Reshaping a minibinder against a UPF0102 protein

A glutamate projected from a loop of the target, next to a largely nonpolar patch formed by a helix and neighboring strands. The target was UPF0102 protein AUJ70_01275, from unclassified Candidatus Omnitrophota, and its partner was an 84-residue minibinder. Every structure and every effect on binding described here was computed rather than measured.

Target sequence: MTFARIDSGKRGENTAVSYLKKQGYKIIERNYKTKLGEIDIIADYKGCICFVEVRARNNQAFGLPEETILKKKQLQVSKAALAYIKRYKLEDKSCRFDVVSIKGVDSPDPEIKLIKNAFDLDSRYKY

Starting binder: SAFFFPFNFERMKNLSGNLILSIIKVIMLYSRGKKERARRLIRRLSPEERRELREYLEAELEEYERIGEREYADRVRELLRMAQ

This is the structural model for those sequences.
């Protein structure tokens, strides 16, 4: 792992944290890791525990195959979310998955998109 | 004293993330003996979410019956009754 790659990953996460704070999120934990999966950011938004995945790119790679990538990420993040909910006994808390997408993460003006209730397979089924 | 159901994440892979979290919480509450809280969470699900929970549980029941896991099957039947 090169120093430049580590800095880009941290810059993307730092950008996401700053953005989430501006959107009213309270950051609880970063880089929560388990044997079966990991969560980039865990935050509270108006009493809801949000498990946040950060996707940071320097190019225009918001393209396909987003559905396949989301399913694999959903399984990974869900396993880590189970571990977190179990460890802190959060069965009674509202929880959701969010995604922060960052385009141009190393540019002076990155494009940031927050996707609340991410990992939905069909937008007609709002939760 | 908790009885833990195994989670079948492969069976969940096509469900919405919010429903996956709800299934996790229902099963964890039930497994920890908090049946009334599990029942209340199930009642807050939309009719569509509750139907998808039943489909998940029905598939799990079929598997437990096939492999002879009677205790797990009985507990899935109880959860199915809650999700009616």
């Amino acid at each position: 792992m090169t120093f430049a790659r580590i800095d880009s990953g941290k810059r993307g996460e730092n950008t996401a944290v700053s953005y989430l704070k501006k959107q009213g999120y309270k950051i609880i934990e970063r880089n929560y890791k388990t044997k079966l999966g990991e969560i980039d950011i865990i935050a509270d938004y108006k009493g809801c525990i949000c498990f946040v995945e950060v996707r940071a790119r320097n190019n225009q790679a918001f393209g396909l195959p987003e559905e396949t990538i989301l399913k694999k990420k959903q399984l990974q993040v869900s396993k880590a979310a189970l571990a977190y909910i179990k460890r802190y006994k959060l069965e009674d808390k509202s929880c959701r998955f969010d995604v922060v997408s960052i385009k141009g993460v190393d540019s002076p003006d990155p494009e940031i998109k927050l996707i609340k209730n991410a990992f939905d397979l069909d937008s007609r089924y709002k939760y | 004293s908790a009885f833990f159901f195994p989670f079948n994440f492969e069976r969940m892979k096509n469900l919405s993330g919010n429903l996956i979290l709800s299934i996790i919480k229902v099963i964890m509450l039930y497994s920890r003996g908090k049946k009334e809280r599990a029942r209340r969470l199930i009642r807050r699900l939309s009719p569509e979410e509750r139907r998808e929970l039943r489909e998940y549980l029905e598939a799990e029941l079929e598997e437990y019956e096939r492999i002879g896991e009677r205790e797990y099957a009985d507990r899935v039947r109880e959860l199915l009754r809650m999700a009616q």

That glutamate, target E91, faced the binder's second helix. Each trial made its swaps in the parent sequence, meaning the best design up to that point.

Trial 1 combined F9P and S16T. F9, in the binder's first helix, lay against target S78, K79 and L82, while loop residue S16 touched target D120. The prediction was that the pair may render the binder less potent than the parent sequence. No reliable binding arrangement emerged. Proline probably sacrificed aromatic packing and strained the helix, although either swap could have been responsible.

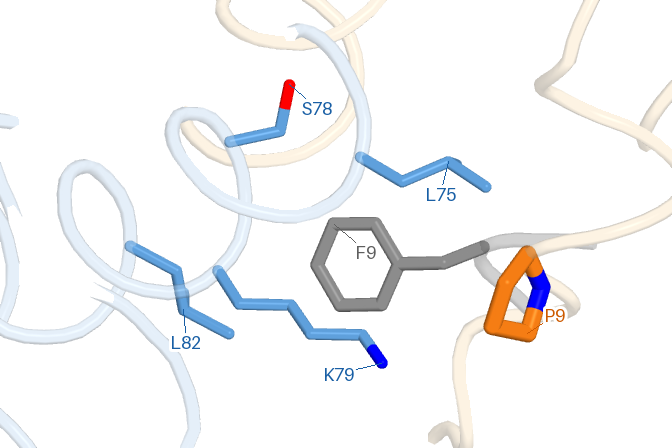
F9P overlaid on the parent pose near target L75, S78, K79 and L82, with the old side chain gray, the new one orange and target residues blue. These views use one predicted model apiece and draw its polar contacts as dashes; only those that persist from model to model count as bonds in the text.

Trial 2 made E10Y, replacing a first-helix glutamate that grazed target L75. In the modelled complex, the variant bound less favorably than the parent sequence. Its placement was uncertain, and so faint an original contact did not explain the loss.

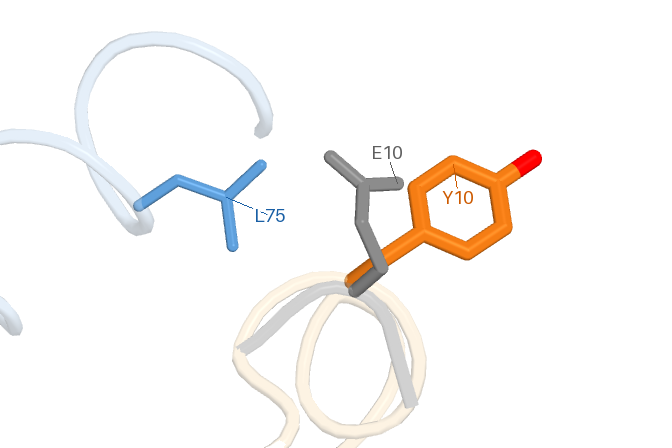
E10Y beside target L75.

Trial 3 paired S16E, at the contact with target D120, with L29Y, where the second helix rested on target E91. As predicted, the variant looked like a worse binder than the parent sequence, and its contacts were unresolved. Repulsion between acids or crowding by tyrosine could have contributed.

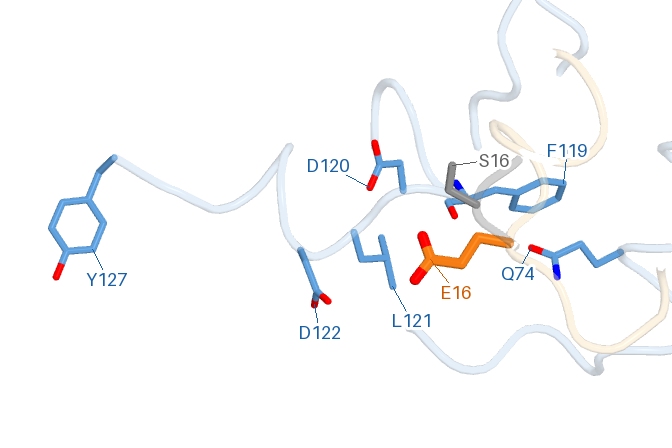
S16E near target Q74, F119, D120 and L121.

Trial 4 introduced N14T in a binder loop, where asparagine hydrogen-bonded to target K71. Relative to the parent sequence, the swap seemed to disfavor complex formation in the model. No dependable pose resulted, but the shorter threonine may have been unable to reach the lysine.

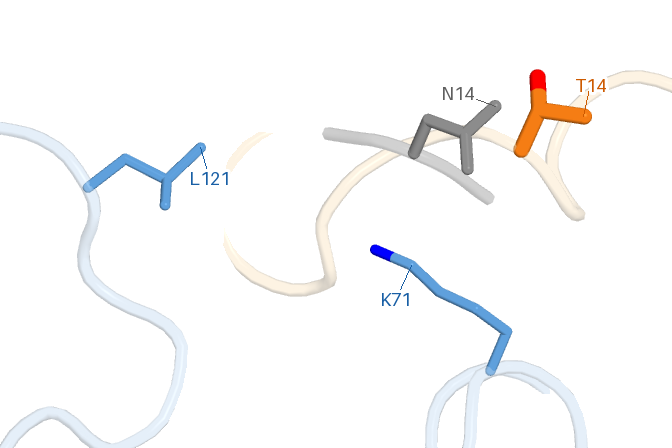
N14T near target K71 and L121.

Trial 5 made R66K in the fourth helix, where arginine had no lasting contact with the target. Checked in silico, it looked like a wash and was not kept. Lysine also stayed clear of the target, so this exchange of positive side chains presumably mattered little.

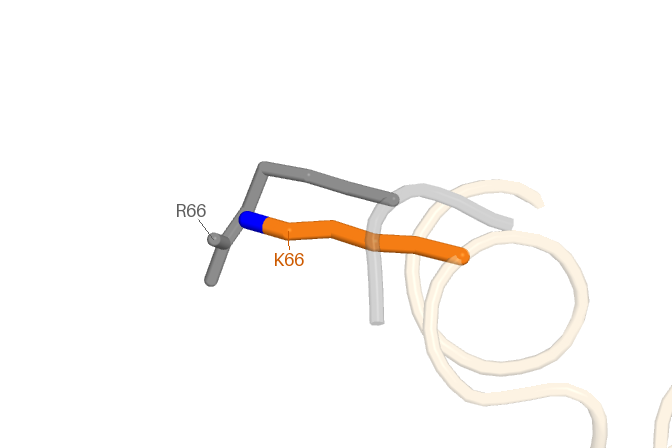
R66K, with no target residue near enough to draw.

Trial 6 tested L29F alone, at the leucine touching target E91. By prediction, the swap might leave the binder less potent than the parent sequence. The variant could not be placed with confidence. Together with the tyrosine in trial 3, this suggested that an aromatic ring fitted poorly beside the target's acidic loop.

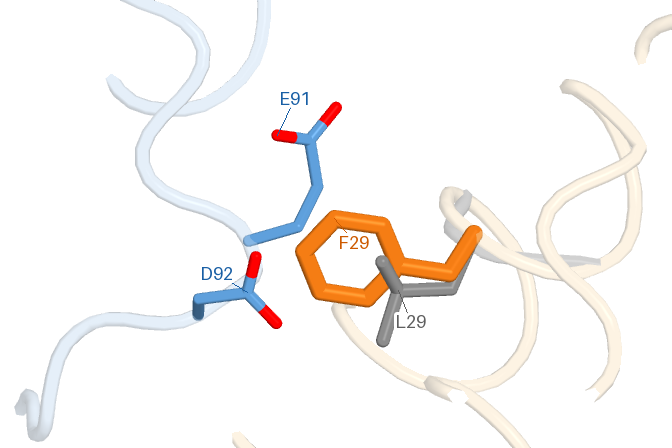
L29F overlaid on the parent pose near target E91 and D92.

Trial 7 joined K13E, whose first-helix lysine leaned on target L75, with L29S, again beside target E91. In the computed complex, the variant bound about as favorably as the parent sequence, which was retained. Binder E13 only brushed target Q74, S29 scarcely reached target E91, and binder I24 gained contact with target I85. Neither original contact appeared essential, though opposing effects might have cancelled.

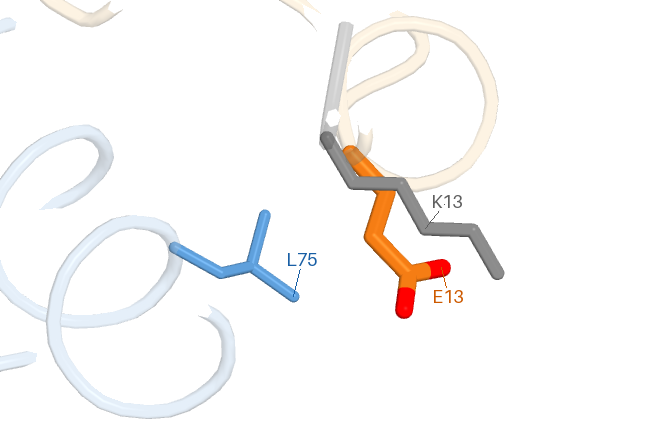
K13E beside target L75.

Trial 8 made K25D in the second helix. The lysine lay along target E91 and hydrogen-bonded to the backbone of target K93. In the model, this looked like a poorer binder than the parent sequence, with no settled pose. Aspartate cannot donate that hydrogen bond and would probably be repelled by the glutamate.

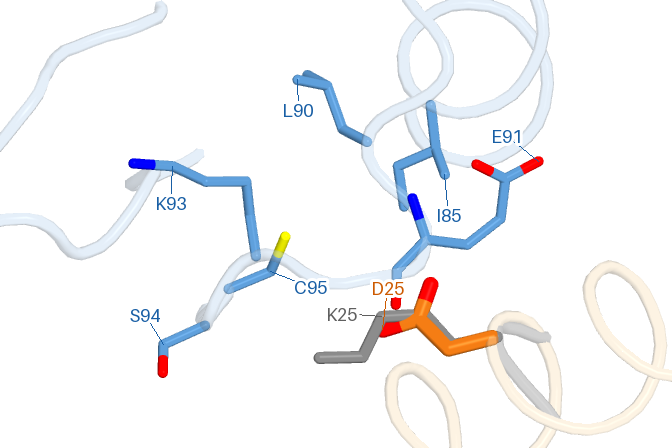
K25D overlaid on the parent pose near target E91, K93 and C95.

Trial 9 introduced N18L near the start of the second helix, where asparagine hydrogen-bonded to target N117. Relative to the parent sequence, the swap was predicted to disfavor complex formation. The new contacts were uncertain, but a nonpolar side chain plausibly suited these polar neighbors poorly.

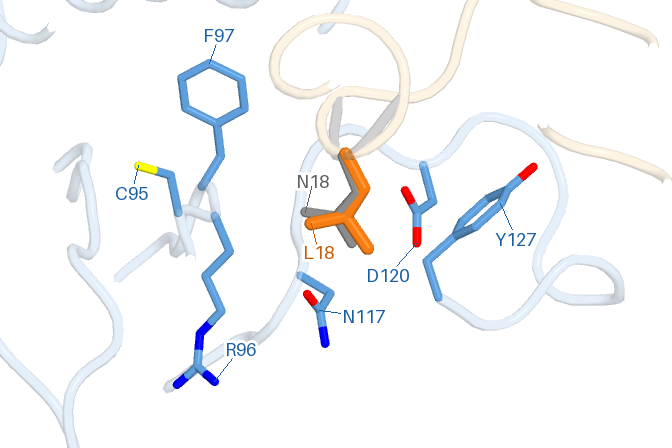
N18L overlaid on the parent pose near target R96, N117 and D120.

Trial 10 changed the same partner of target N117 through N18D. Checked computationally, it looked like a downgrade from the parent sequence and gave no trustworthy geometry. Aspartate kept the shape but lost the amide donor, and its charge may have been unwelcome near target D120.

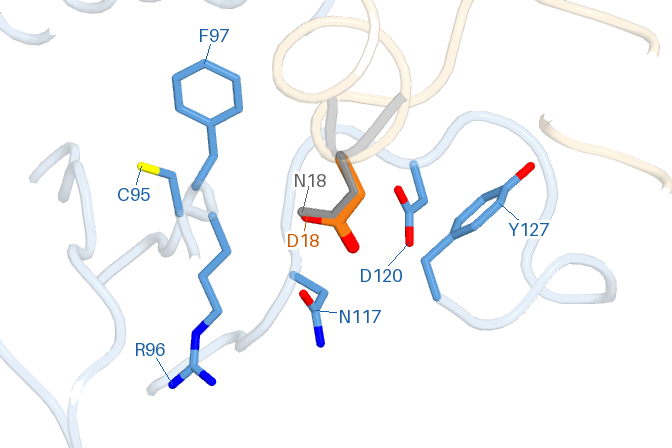
N18D overlaid on the parent pose near target R96, N117 and D120.

Trial 11 made L21F. This second-helix leucine nestled against target strand residues F51, C95, R96 and F97. The model suggested that the swap may make the binder less potent than the parent sequence. No firm pose was found. Because both side chains are hydrophobic, the ring's size or shape was the likely difficulty.

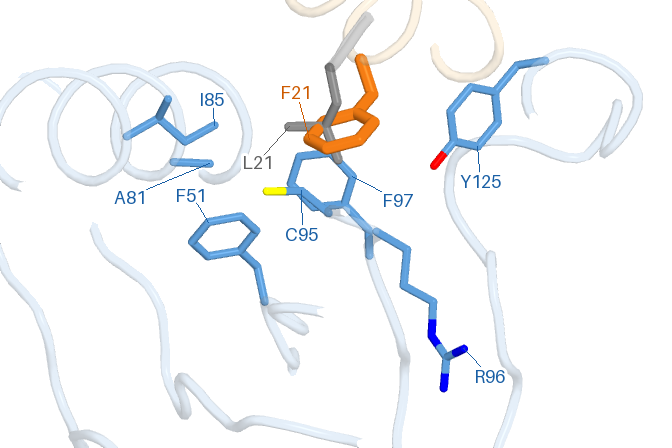
L21F among target F51, I85, C95, R96 and F97.

Trial 12 combined I20L and R32E in the second helix. I20 touched target Q74, while R32 hydrogen-bonded to the backbone of target K86 and lay against target E91 in a salt bridge. The modelled variant bound less favorably than the parent sequence and had no clear placement. Charge reversal would be expected to break the bridge, but its effect was not separated from that of I20L.

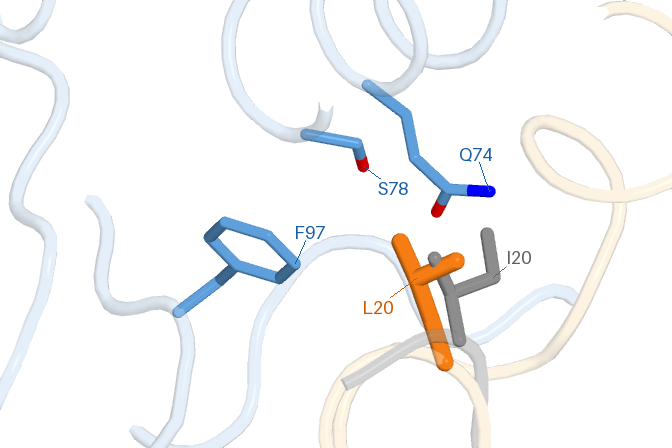
I20L overlaid on the parent pose near target Q74, S78 and F97.

Trial 13 paired F7M, at a loop residue resting on target L82, with L41S, at a third-helix position without persistent target contact. In the prediction, the variant looked neither better nor worse than the parent sequence, and it was set aside. Methionine still met target L82 and serine stayed off the interface, suggesting that position 7 did not require a ring.

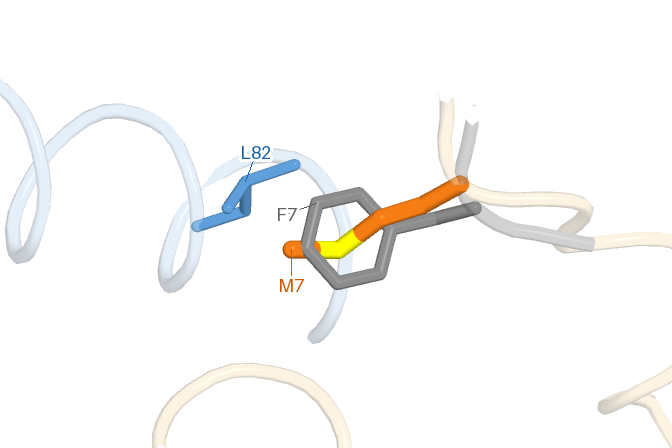
F7M beside target L82.

Trial 14 made I20V, at the isoleucine adjoining target Q74. Relative to the parent sequence, the swap seemed to disfavor the computed complex, whose structure was left uncertain. Valine is only one carbon smaller, so the full reach and shape of isoleucine may have mattered, consistent with trial 12.

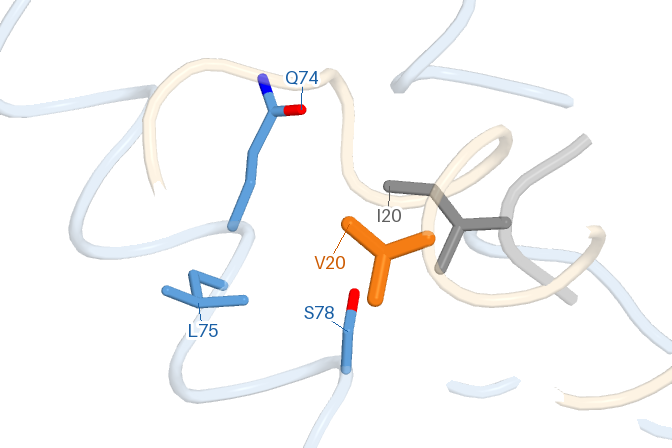
I20V near target Q74, L75 and S78.

Trial 15 introduced M28L into the parent sequence, still the starting design. This second-helix methionine sat against target L82, I85, K86 and E91. Checked in silico, the swap looked like a large upgrade, and the variant became the parent sequence. Leucine kept the same neighbors, while binder K25 gained contact with target C95 and binder R32 stopped packing against target E91. These shifts alone did not explain so large a gain. The branched, less flexible leucine may have fitted more snugly and surrendered less freedom on binding.

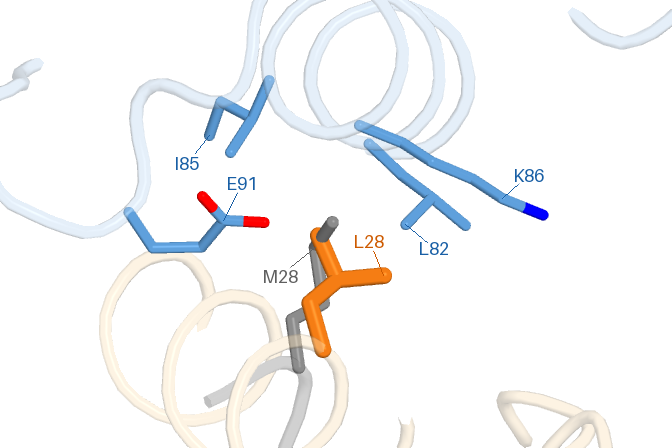
M28L among target L82, I85, K86 and E91.

Trial 16 added N18S and L29S. In this parent sequence, binder N18 only skimmed target C95, R96 and N117, and L29 still touched target E91. The pair was predicted to render the binder more potent than the parent sequence, and both swaps were kept. Binder S18 hydrogen-bonded to target D120 through its backbone and side chain, while S29 hardly met target E91. Binder I24 gained contact with target I85, as in trial 7, and binder R32 settled against target K89 despite their like charges. A small neutral donor probably suited the aspartate in a way that L18 and D18 could not, but neither serine was tested alone, so the credit belonged to the pair.

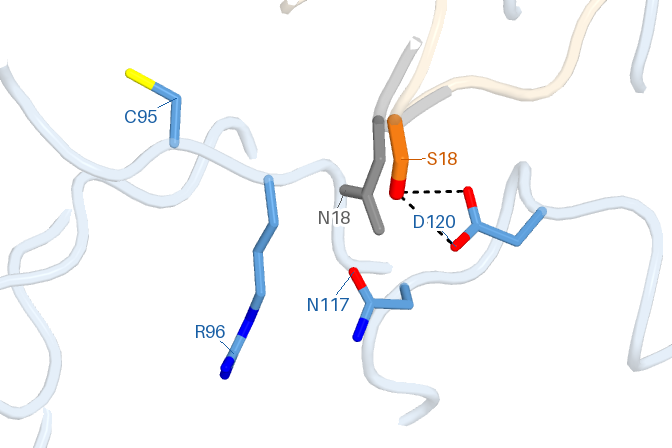
N18S near target C95, R96, N117 and D120.

The best design overall carried N18S, M28L and L29S. It was predicted to bind far better than the start, with a confidently modelled interface.

Final binder: SAFFFPFNFERMKNLSGSLILSIIKVILSYSRGKKERARRLIRRLSPEERRELREYLEAELEEYERIGEREYADRVRELLRMAQ

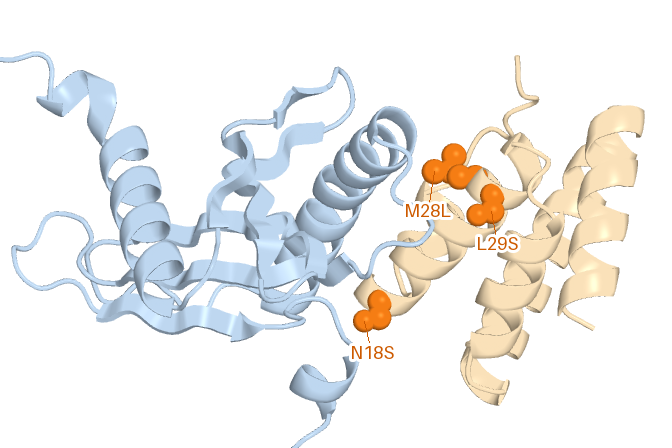
The whole final complex, with the target pale blue, the binder pale orange and side chains that differ from the start as orange spheres.

The predictions favored a second helix with an aliphatic face: leucine at binder position 21 against the target strands, and I24 and L28 against target L82 and I85. Isoleucine remained preferable at position 20. Binder F9 and a nonpolar residue at position 7 extended the coverage of the target helix.

Around this core they favored matched polar groups, with binder N14 at target K71, binder S16 and S18 at target D120, and positive binder residues K25, R32 and R37 around target E91. A small side chain sufficed at position 29. They disfavored aromatic rings at binder positions 10, 21 and 29, aspartate at 18 or 25, leucine at 18, and shorter side chains at 14 or 20. Proline at 9, threonine or glutamate at 16, leucine at 20 and glutamate at 32 were also suspect, though each was seen only alongside another swap.